Student: The target is a nucleotidyltransferase family protein from Faecalicoccus, possibly a single domain of it: MNKSKQIYTLDEIKQIASSVFSQYPTIQSAYLFGSYARCEATPNSDLDFLIQLVDDEFITLKKSFIVDVDLEDAFHKQVDVLTNRDLLKLRSKNIEREMILIYESLSDE

The starting binder is a nanobody, numbered sequentially along its chain: QVQLQESGGGLVQAGGSLRLSCAASGRTDNIILMGWFRQAPGKEREFVAAIDRTPGSTNYADSVKGRFTISRDNAKNTVYLQMNSLKPEDTAVYYCAAFYRPPGGPARKYWGQGTQVTVSS

Folding the sequences together gives this model.
């Protein structure tokens, strides 16, 4: 897989990521975190996403894996996808402080 | 930290069968899921099949369901993809992938280098 050296803007990230996330009805919203969210990205920086699932449902590990791969193919960059469950296990407050909402499903309120 | 080596690809006539293998080495204790993706020339990479550590816990793309079977040999840290009733549209480079979860950290992905499967009509 060929990786892009492009540094994406927030607007580009929102547009590309939304085209992927909208294919998965279980994804309620998604956030960007990491170097892109801190405005510290370099050409080799990964894209880091946190996805939130619809109430009372946990995306399976296999679905998270598929979403991760679809994002890598769309951005041509290495991507890391966390869920709310992953964030709780990490017990990291830094991600919550820096994360930026980039996608929200219109179908879930 | 994890290395994946695919094998078993090749040229086969439509209707035939192939068995792919993917051997994992390195820090394999934290591999929680292994699977297969494929990419045909000029197309997006697509999911094929995945298996986790729980016996019988498998998932398949609709396009291969009923024809492909994924299995795992935990003693060998090896995953197999049995491909039956092969069609020309199954022609692709097949990539093994491992989903690795270190203690207290986010999951990471490791990829093999790929093995070519060519199905002639």
């Amino acid at each position: 897989m060929n990786k892009s050296k492009q540094i994406y803007t927030l607007d580009e990230i929102k547009q590309i990521a939304s085209s992927v996330f909208s294919q998965y009805p279980t994804i309620q919203s998604a956030y960007l975190f990491g170097s892109y969210a801190r405005c510290e990205a370099t050409p080799n920086s990964d894209l880091d996403f946190l996805i939130q699932l619809v109430d009372d449902e946990f995306i399976t590990l296999k679905k998270s894996f598929i979403v991760d791969v679809d994002l890598e193919d769309a951005f041509h960059k290495q991507v890391d996808v966390l869920t709310n469950r992953d964030l709780l296990k990490l017990r990291s407050k830094n991600i919550e402080r820096e994360m930026i909402l980039i996608y929200e499903s219109l179908s879930d309120e | 930290q994890v290395q994946l080596q695919e094998s078993g690809g090749g040229l086969v006539q439509a209707g035939g069968s192939l068995r792919l293998s993917c051997a994992a080495s390195g820090r394999t204790d934290n591999i929680i899921l292994m699977g297969w993706f494929r990419q045909a020339p000029g197309k997006e990479r697509e999911f094929v099949a995945a298996i986790d550590r729980t016996p019988g816990s498998t998932n398949y793309a609709d396009s291969v369901k009923g024809r492909f079977t994924i299995s795992r040999d935990n003693a060998k840290n090896t995953v197999y993809l049995q491909m039956n009733s092969l069609k020309p549209e199954d022609t692709a480079v097949y990539y093994c992938a491992a989903f690795y979860r270190p203690p207290g950290g986010p999951a990471r992905k490791y990829w093999g280098q790929g093995t070519q499967v060519t199905v002639s009509s």

Where do they meet?

Tutor: Structures and binding effects here are all model predictions, untested by experiment. The target offers a helical face with Leu61, Lys62, Phe65, Ile66, Asp68, Val69, Glu72 and Asp73, beside a strand running from Val79 to Leu82. The nanobody uses its three CDR loops and framework residues such as Phe37, Phe47 and Trp111. Every swap is in the binder, and the partners it touches are the target's.

Student: The first trial changes Ala107 to Leu and Lys109 to His, both in CDR3. Ala107 grazes target Asp80. Lys109 lies against Phe65, forms salt bridges with Asp68 and Glu72, and hydrogen-bonds to the Val79 backbone. What happens?

Tutor: The pair is expected to hurt. No reliable binding mode emerges, so neither swap can be singled out.

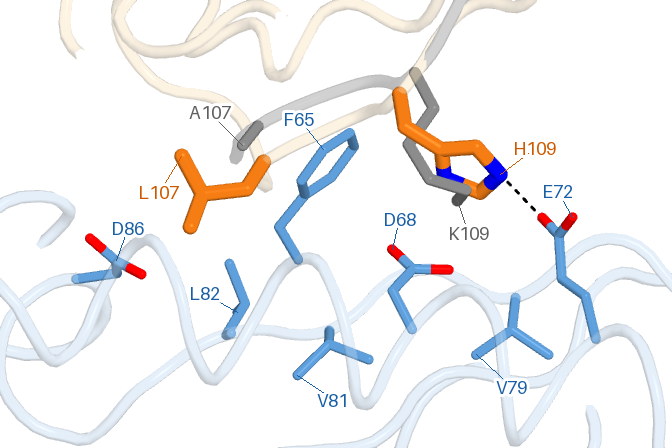
Lys109 to His and Ala107 to Leu near target Phe65, Asp68 and Glu72, with old side chains gray, new ones orange and target residues blue. Only one of the repeated predictions is pictured each time, with dashes for its possible hydrogen bonds; a bond that most other predictions lack is treated as absent in the text.

Student: What about Leu33 to Ala in CDR1 with Asp52 to Asn in CDR2? Leu33 touches target Leu61, Lys62 and Phe65, and Asp52 pairs with Lys62.

Tutor: That is expected to hurt, and the binder's placement becomes uncertain. Losing hydrophobic surface, a charge pair, or both could explain it.

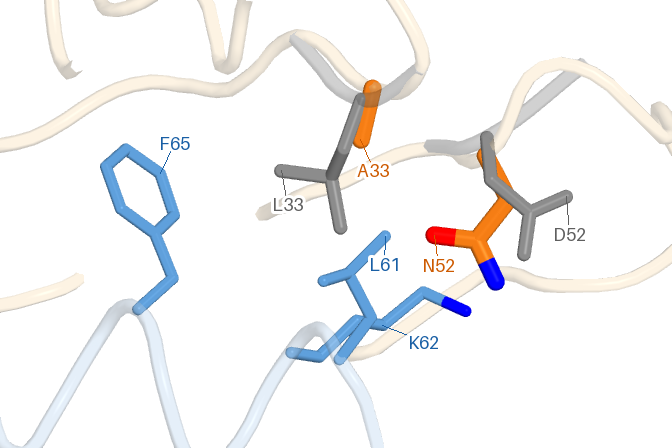
Leu33 to Ala and Asp52 to Asn, overlaid on the earlier pose, with target Leu61, Lys62 and Phe65.

Student: And Lys109 to Val alone, replacing the side chain that pairs with target Asp68 and Glu72?

Tutor: It is expected to help greatly, and becomes the working design. Val109 nestles against Phe65, Asp68 and Val69, and its backbone hydrogen-bonds to Gln78. The binder shifts: its Phe37 reaches target Ile66, Phe47 reaches Lys62 and Phe99 reaches Ser64, while Asp52 loses its salt bridge. A compact hydrophobic group probably suits this patch better than lysine, since exposed salt bridges often yield little net energy.

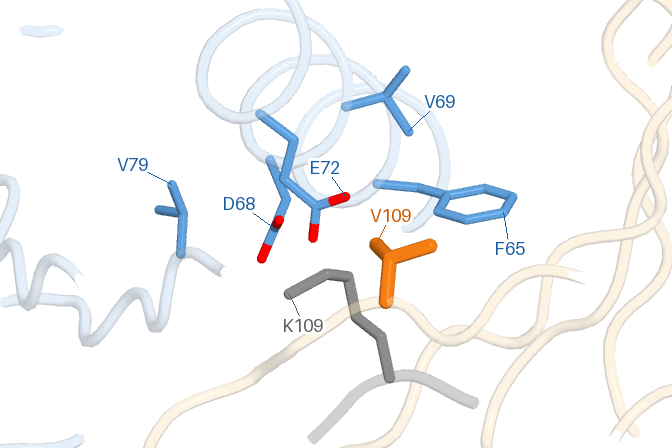
Lys109 to Val beside target Phe65, Asp68, Val69 and Glu72.

Student: In CDR3, Pro106 rests on target Asp80 and Leu82. How does Pro106 to Met fare?

Tutor: It is expected to make little difference, so proline stays. Methionine also reaches the target's Phe33 and Val81, but its flexibility may offset the extra contact.

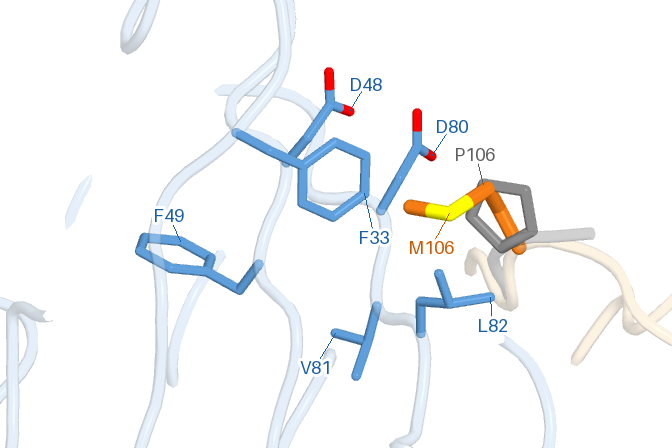
Pro106 to Met among target Phe33, Asp80, Val81 and Leu82.

Student: Suppose we take Pro106 to Glu, with Ala97 to Ser. Ala97, also in CDR3, sits against target Phe65.

Tutor: Together they are expected to hurt badly. Ser97 still meets Phe65, while Glu106 lands near the target's Asp48 and Asp80. Charge repulsion is a plausible cause, though a polar serine against an aromatic ring may contribute.

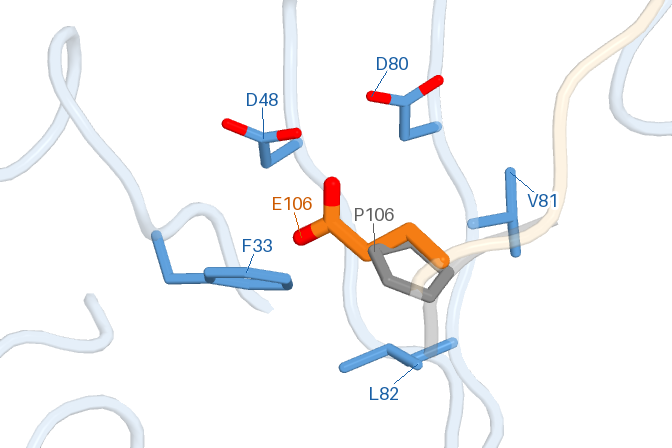
Pro106 to Glu near target Phe33, Asp48 and Asp80.

Student: Next come Leu33 to Phe and, in CDR3, Gly105 to Met. Leu33 now touches target Leu61 and Phe65; Gly105 only brushes Leu82.

Tutor: This trial is expected to hurt a great deal. The binder's Phe33 adds contact with Lys62, and Met105 skims Leu82 and Leu90. These contacts don't explain the loss, although a rigid ring might fit poorly.

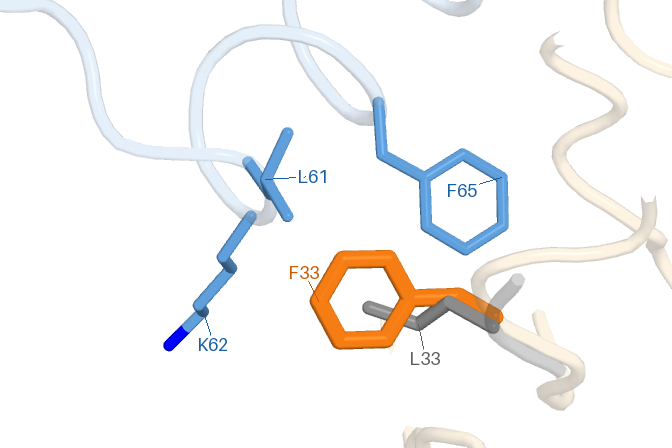
Leu33 to Phe against target Leu61, Lys62 and Phe65.

Student: What of Gly105 to Asn alone, at that glancing contact with target Leu82?

Tutor: Essentially no change is expected, and glycine stays. Asn105 hardly meets Leu82 either, and binder Phe37 slips off Ile66. Position 105 seems peripheral, and glycine is apparently not essential there.

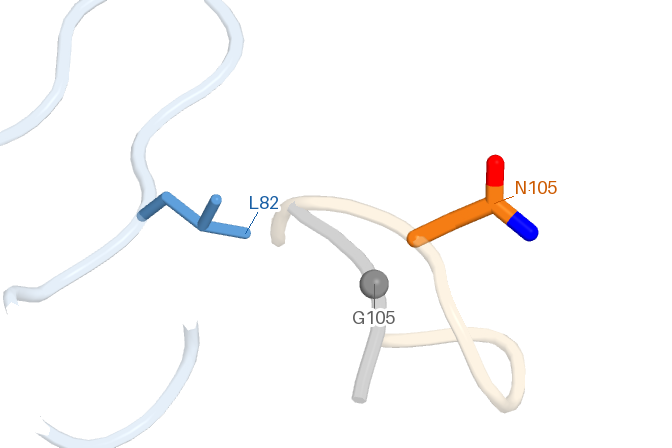
Gly105 to Asn beside target Leu82.

Student: Now Leu33 to Asn with Arg108 to Trp. Leu33 covers target Leu61 and Phe65, while Arg108 in CDR3 forms salt bridges with Asp46 and Asp80 and leans on Gln78.

Tutor: They are expected to hurt severely, and the complex has no dependable arrangement. One swap puts a polar group on a greasy patch and the other removes a positive charge between acids, so either could be responsible.

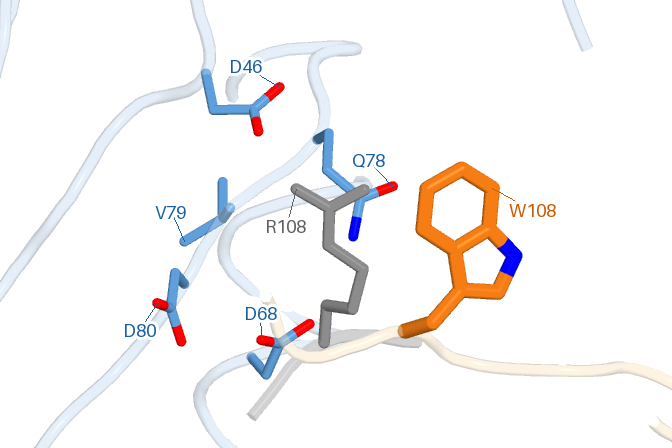
Arg108 to Trp near target Asp46, Gln78 and Asp80.

Student: How about Asp29 to Phe in CDR1 with Ala107 to Ser? Asp29 has no lasting target contact, and Ala107 now shares a backbone hydrogen bond with target Val81.

Tutor: This pair is expected to help substantially, and both enter the working design. Ser107 keeps that bond and adds hydrogen bonds to Asp68 and the Val81 backbone. Binder Phe99 replaces Val109 against Asp68, while Phe29 finds no steady partner. A small hydroxyl linking helix and strand is an attractive explanation, but neither swap is tested alone.

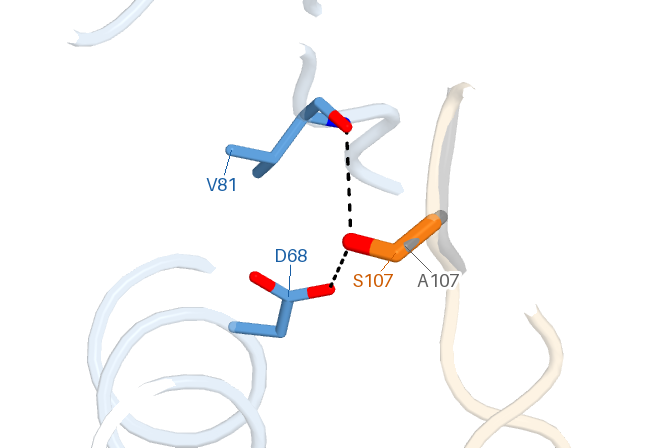
Ala107 to Ser with target Asp68 and Val81.

Student: Then Leu33 to Met, with Arg101 to Gln in CDR3? Leu33 lies on target Leu61 and Phe65, and Arg101 forms a salt bridge with Asp86.

Tutor: The combination is expected to help, so the working design takes both. Met33 keeps those partners and reaches Lys62; Gln101 hydrogen-bonds to Asp86. Flexible methionine may follow the helix surface well, and Asp86 seems not to need a charged partner, but the credit cannot be divided.

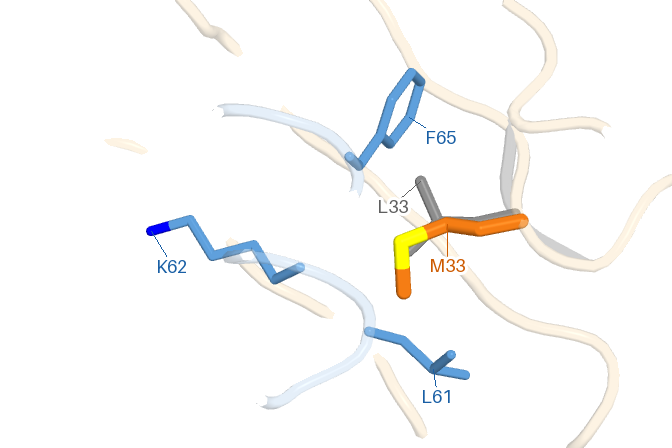
Leu33 to Met against target Leu61, Lys62 and Phe65.

Student: In CDR3, Ala98 grazes target Phe65, and Phe99 contacts Ser64, Phe65 and Asp68. What do Ala98 to Ile and Phe99 to Asn do?

Tutor: They are expected to hurt. Ile98 still only grazes Phe65. Asn99 touches Phe65 and hydrogen-bonds to Asp68 but loses Ser64. That bond and some contacts gained elsewhere perhaps cannot replace the ring's broad surface.

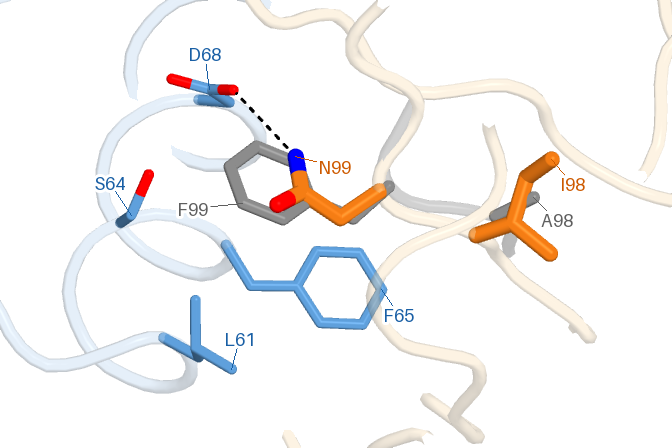
Phe99 to Asn and Ala98 to Ile near target Ser64, Phe65 and Asp68.

Student: Consider Ala97 to Val with Arg108 to Tyr. Ala97 abuts target Phe65, and Arg108 bridges Asp46 and Asp80.

Tutor: Here the swaps are expected to hurt heavily, leaving no trustworthy docked structure. Valine might crowd Phe65, and tyrosine cannot supply arginine's charge.

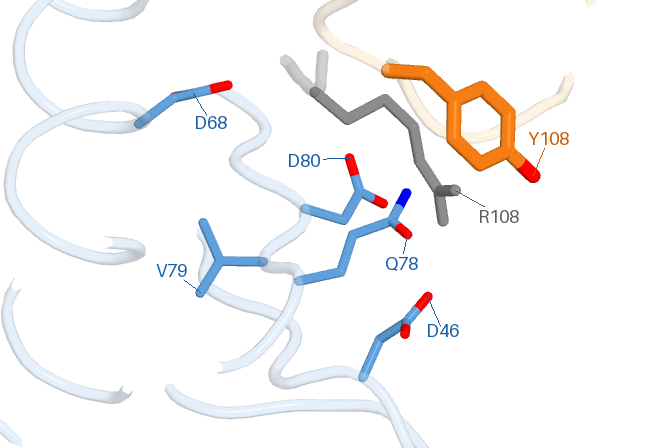
Arg108 to Tyr near target Asp46, Gln78 and Asp80.

Student: Ala50 in CDR2 makes only faint contact with target Phe65. What about Ala50 to Trp?

Tutor: That swap is expected to hurt. Trp50 presses on Lys62 and Phe65, but binder Phe47 loses Ile66, Phe99 loses Asp68 and Val109 loses Val69. The bulky ring probably props the surfaces apart.

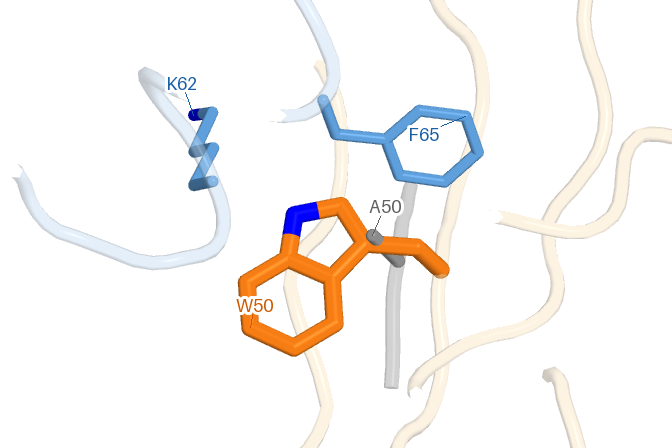
Ala50 to Trp beside target Lys62 and Phe65.

Student: And Gly104 to Glu with Arg108 to Asn? Gly104 in CDR3 skims target Leu90, while Arg108 pairs with Asp46 and Asp80 and touches Gln78.

Tutor: Expect this trial to hurt predicted binding. Glu104 settles against Leu90, Asn108 offers just a hydrogen bond to Asp80, and binder Gln101 releases Asp86. Losing the salt bridges while adding negative charge probably suits this acidic region poorly.

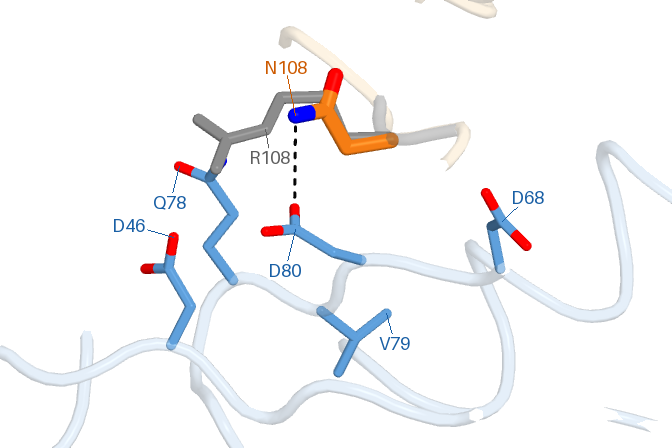
Arg108 to Asn near target Asp46, Gln78 and Asp80.

Student: What follows from Gly105 to Ser with Pro106 to Leu? Gly105 brushes target Leu82, and Pro106 rests on Asp80, Val81 and Leu82.

Tutor: These are expected to hurt. Ser105 lightly touches Val81, Leu82 and Asp86, and Leu106 adds the target's Phe33. Since each position tolerated another swap earlier, the cause is unclear; changing both may disturb the loop's shape.

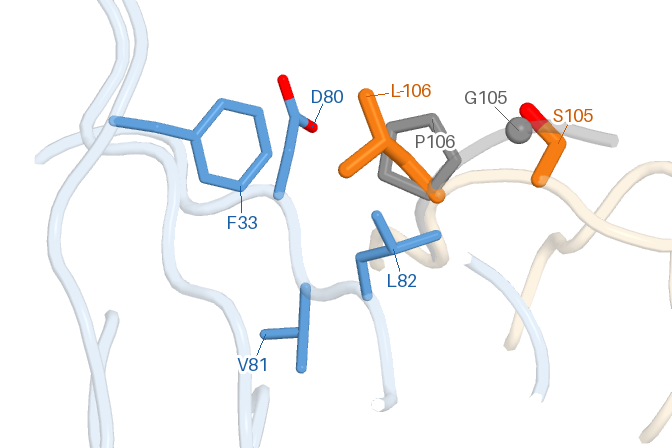
Pro106 to Leu and Gly105 to Ser by target Phe33, Asp80, Val81 and Leu82.

Student: Take Asn59 to Lys in CDR2 with Ser107 to Thr. Asn59 touches target Lys62, and Ser107 hydrogen-bonds to Asp68 and Val81.

Tutor: They are expected to hurt sharply, and where the binder sits becomes unclear. Lys59 could repel Lys62, or threonine's extra methyl could crowd the strand.

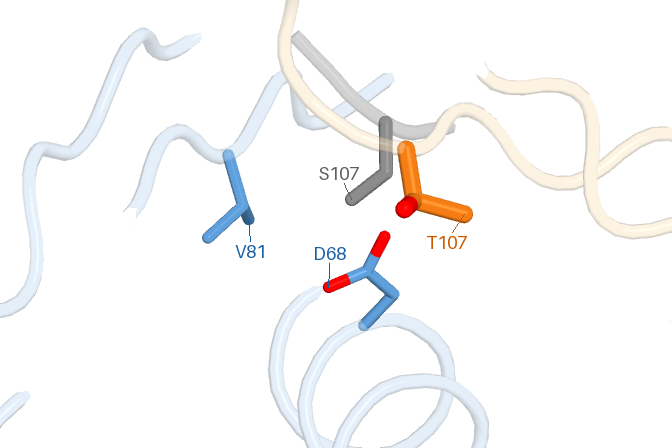
Ser107 to Thr, overlaid on the earlier pose, with target Asp68 and Val81.

Student: In CDR1, Met33 spans target Leu61, Lys62 and Phe65, and Met34 grazes Phe65. How do Met33 to Phe and Met34 to Val fare?

Tutor: The pair is expected to hurt considerably. The binder's Phe33 keeps the same partners, but Val34 has none that persist, Phe99 loses Asp68 and Gln101 loses Asp86. The ring may disturb the fit, or valine may alter the loop's support, since position 34 usually faces the nanobody core.

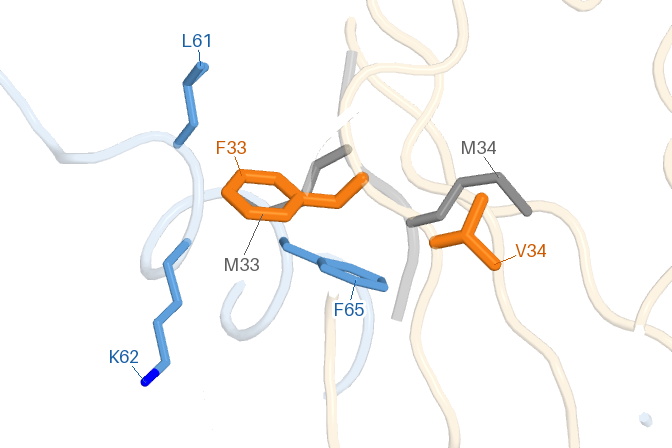
Met33 to Phe and Met34 to Val near target Leu61, Lys62 and Phe65.

Student: And Asn30 to Ser, at a CDR1 position with no stable target contact?

Tutor: It is expected to leave binding about the same, and is not kept. Ser30 also lacks a steady partner, which probably explains the indifference.

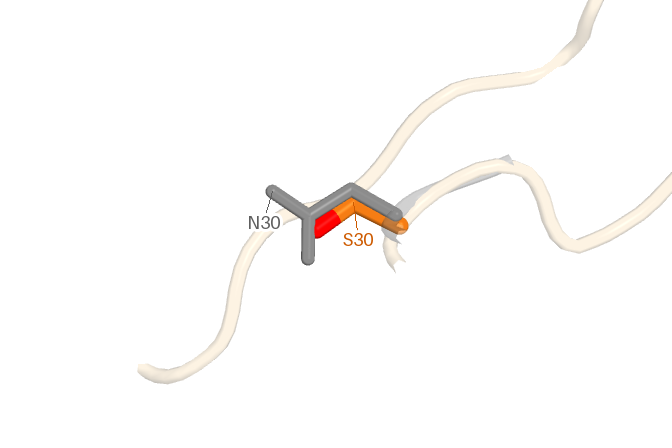
Asn30 to Ser, with no target residue near enough to draw.

Student: Which design comes out best overall?

Tutor: The one combining Asp29 to Phe, Leu33 to Met, Arg101 to Gln, Ala107 to Ser and Lys109 to Val. It is predicted to bind far better than the start, with a confidently modelled interface.

Its sequence is: QVQLQESGGGLVQAGGSLRLSCAASGRTFNIIMMGWFRQAPGKEREFVAAIDRTPGSTNYADSVKGRFTISRDNAKNTVYLQMNSLKPEDTAVYYCAAFYQPPGGPSRVYWGQGTQVTVSS

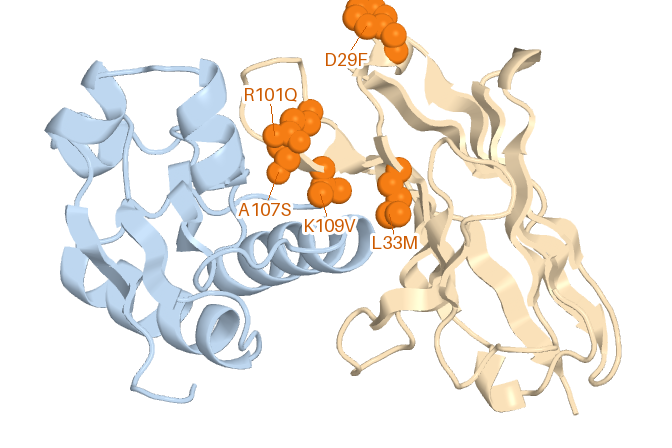
The final complex, with the target pale blue, the binder pale orange and side chains that differ from the start as orange spheres.

Student: So what does this target want from a binder?

Tutor: The predictions favor hydrophobic cover around target Phe65, supplied by binder Met33, Phe37, Ala97, Phe99 and Val109, with Phe47 and Trp111 alongside. Compact valine at 109 is the clearest lesson, because it helps by itself.

Along the target strand, they favor proline or methionine at binder position 106, a small hydrogen-bonding serine at 107, and arginine at 108 between target Asp46 and Asp80. Neutral Gln101 suffices for target Asp86, and binder Arg45 pairs with Asp73.

They disfavor tryptophan at binder position 50. With less certainty, because these swaps come in pairs, they also argue against aromatic, tiny or polar residues at 33, replacing Ala97, Phe99 or Arg108, and placing like charges together, as with Glu106 near target Asp80 or possibly Lys59 near target Lys62.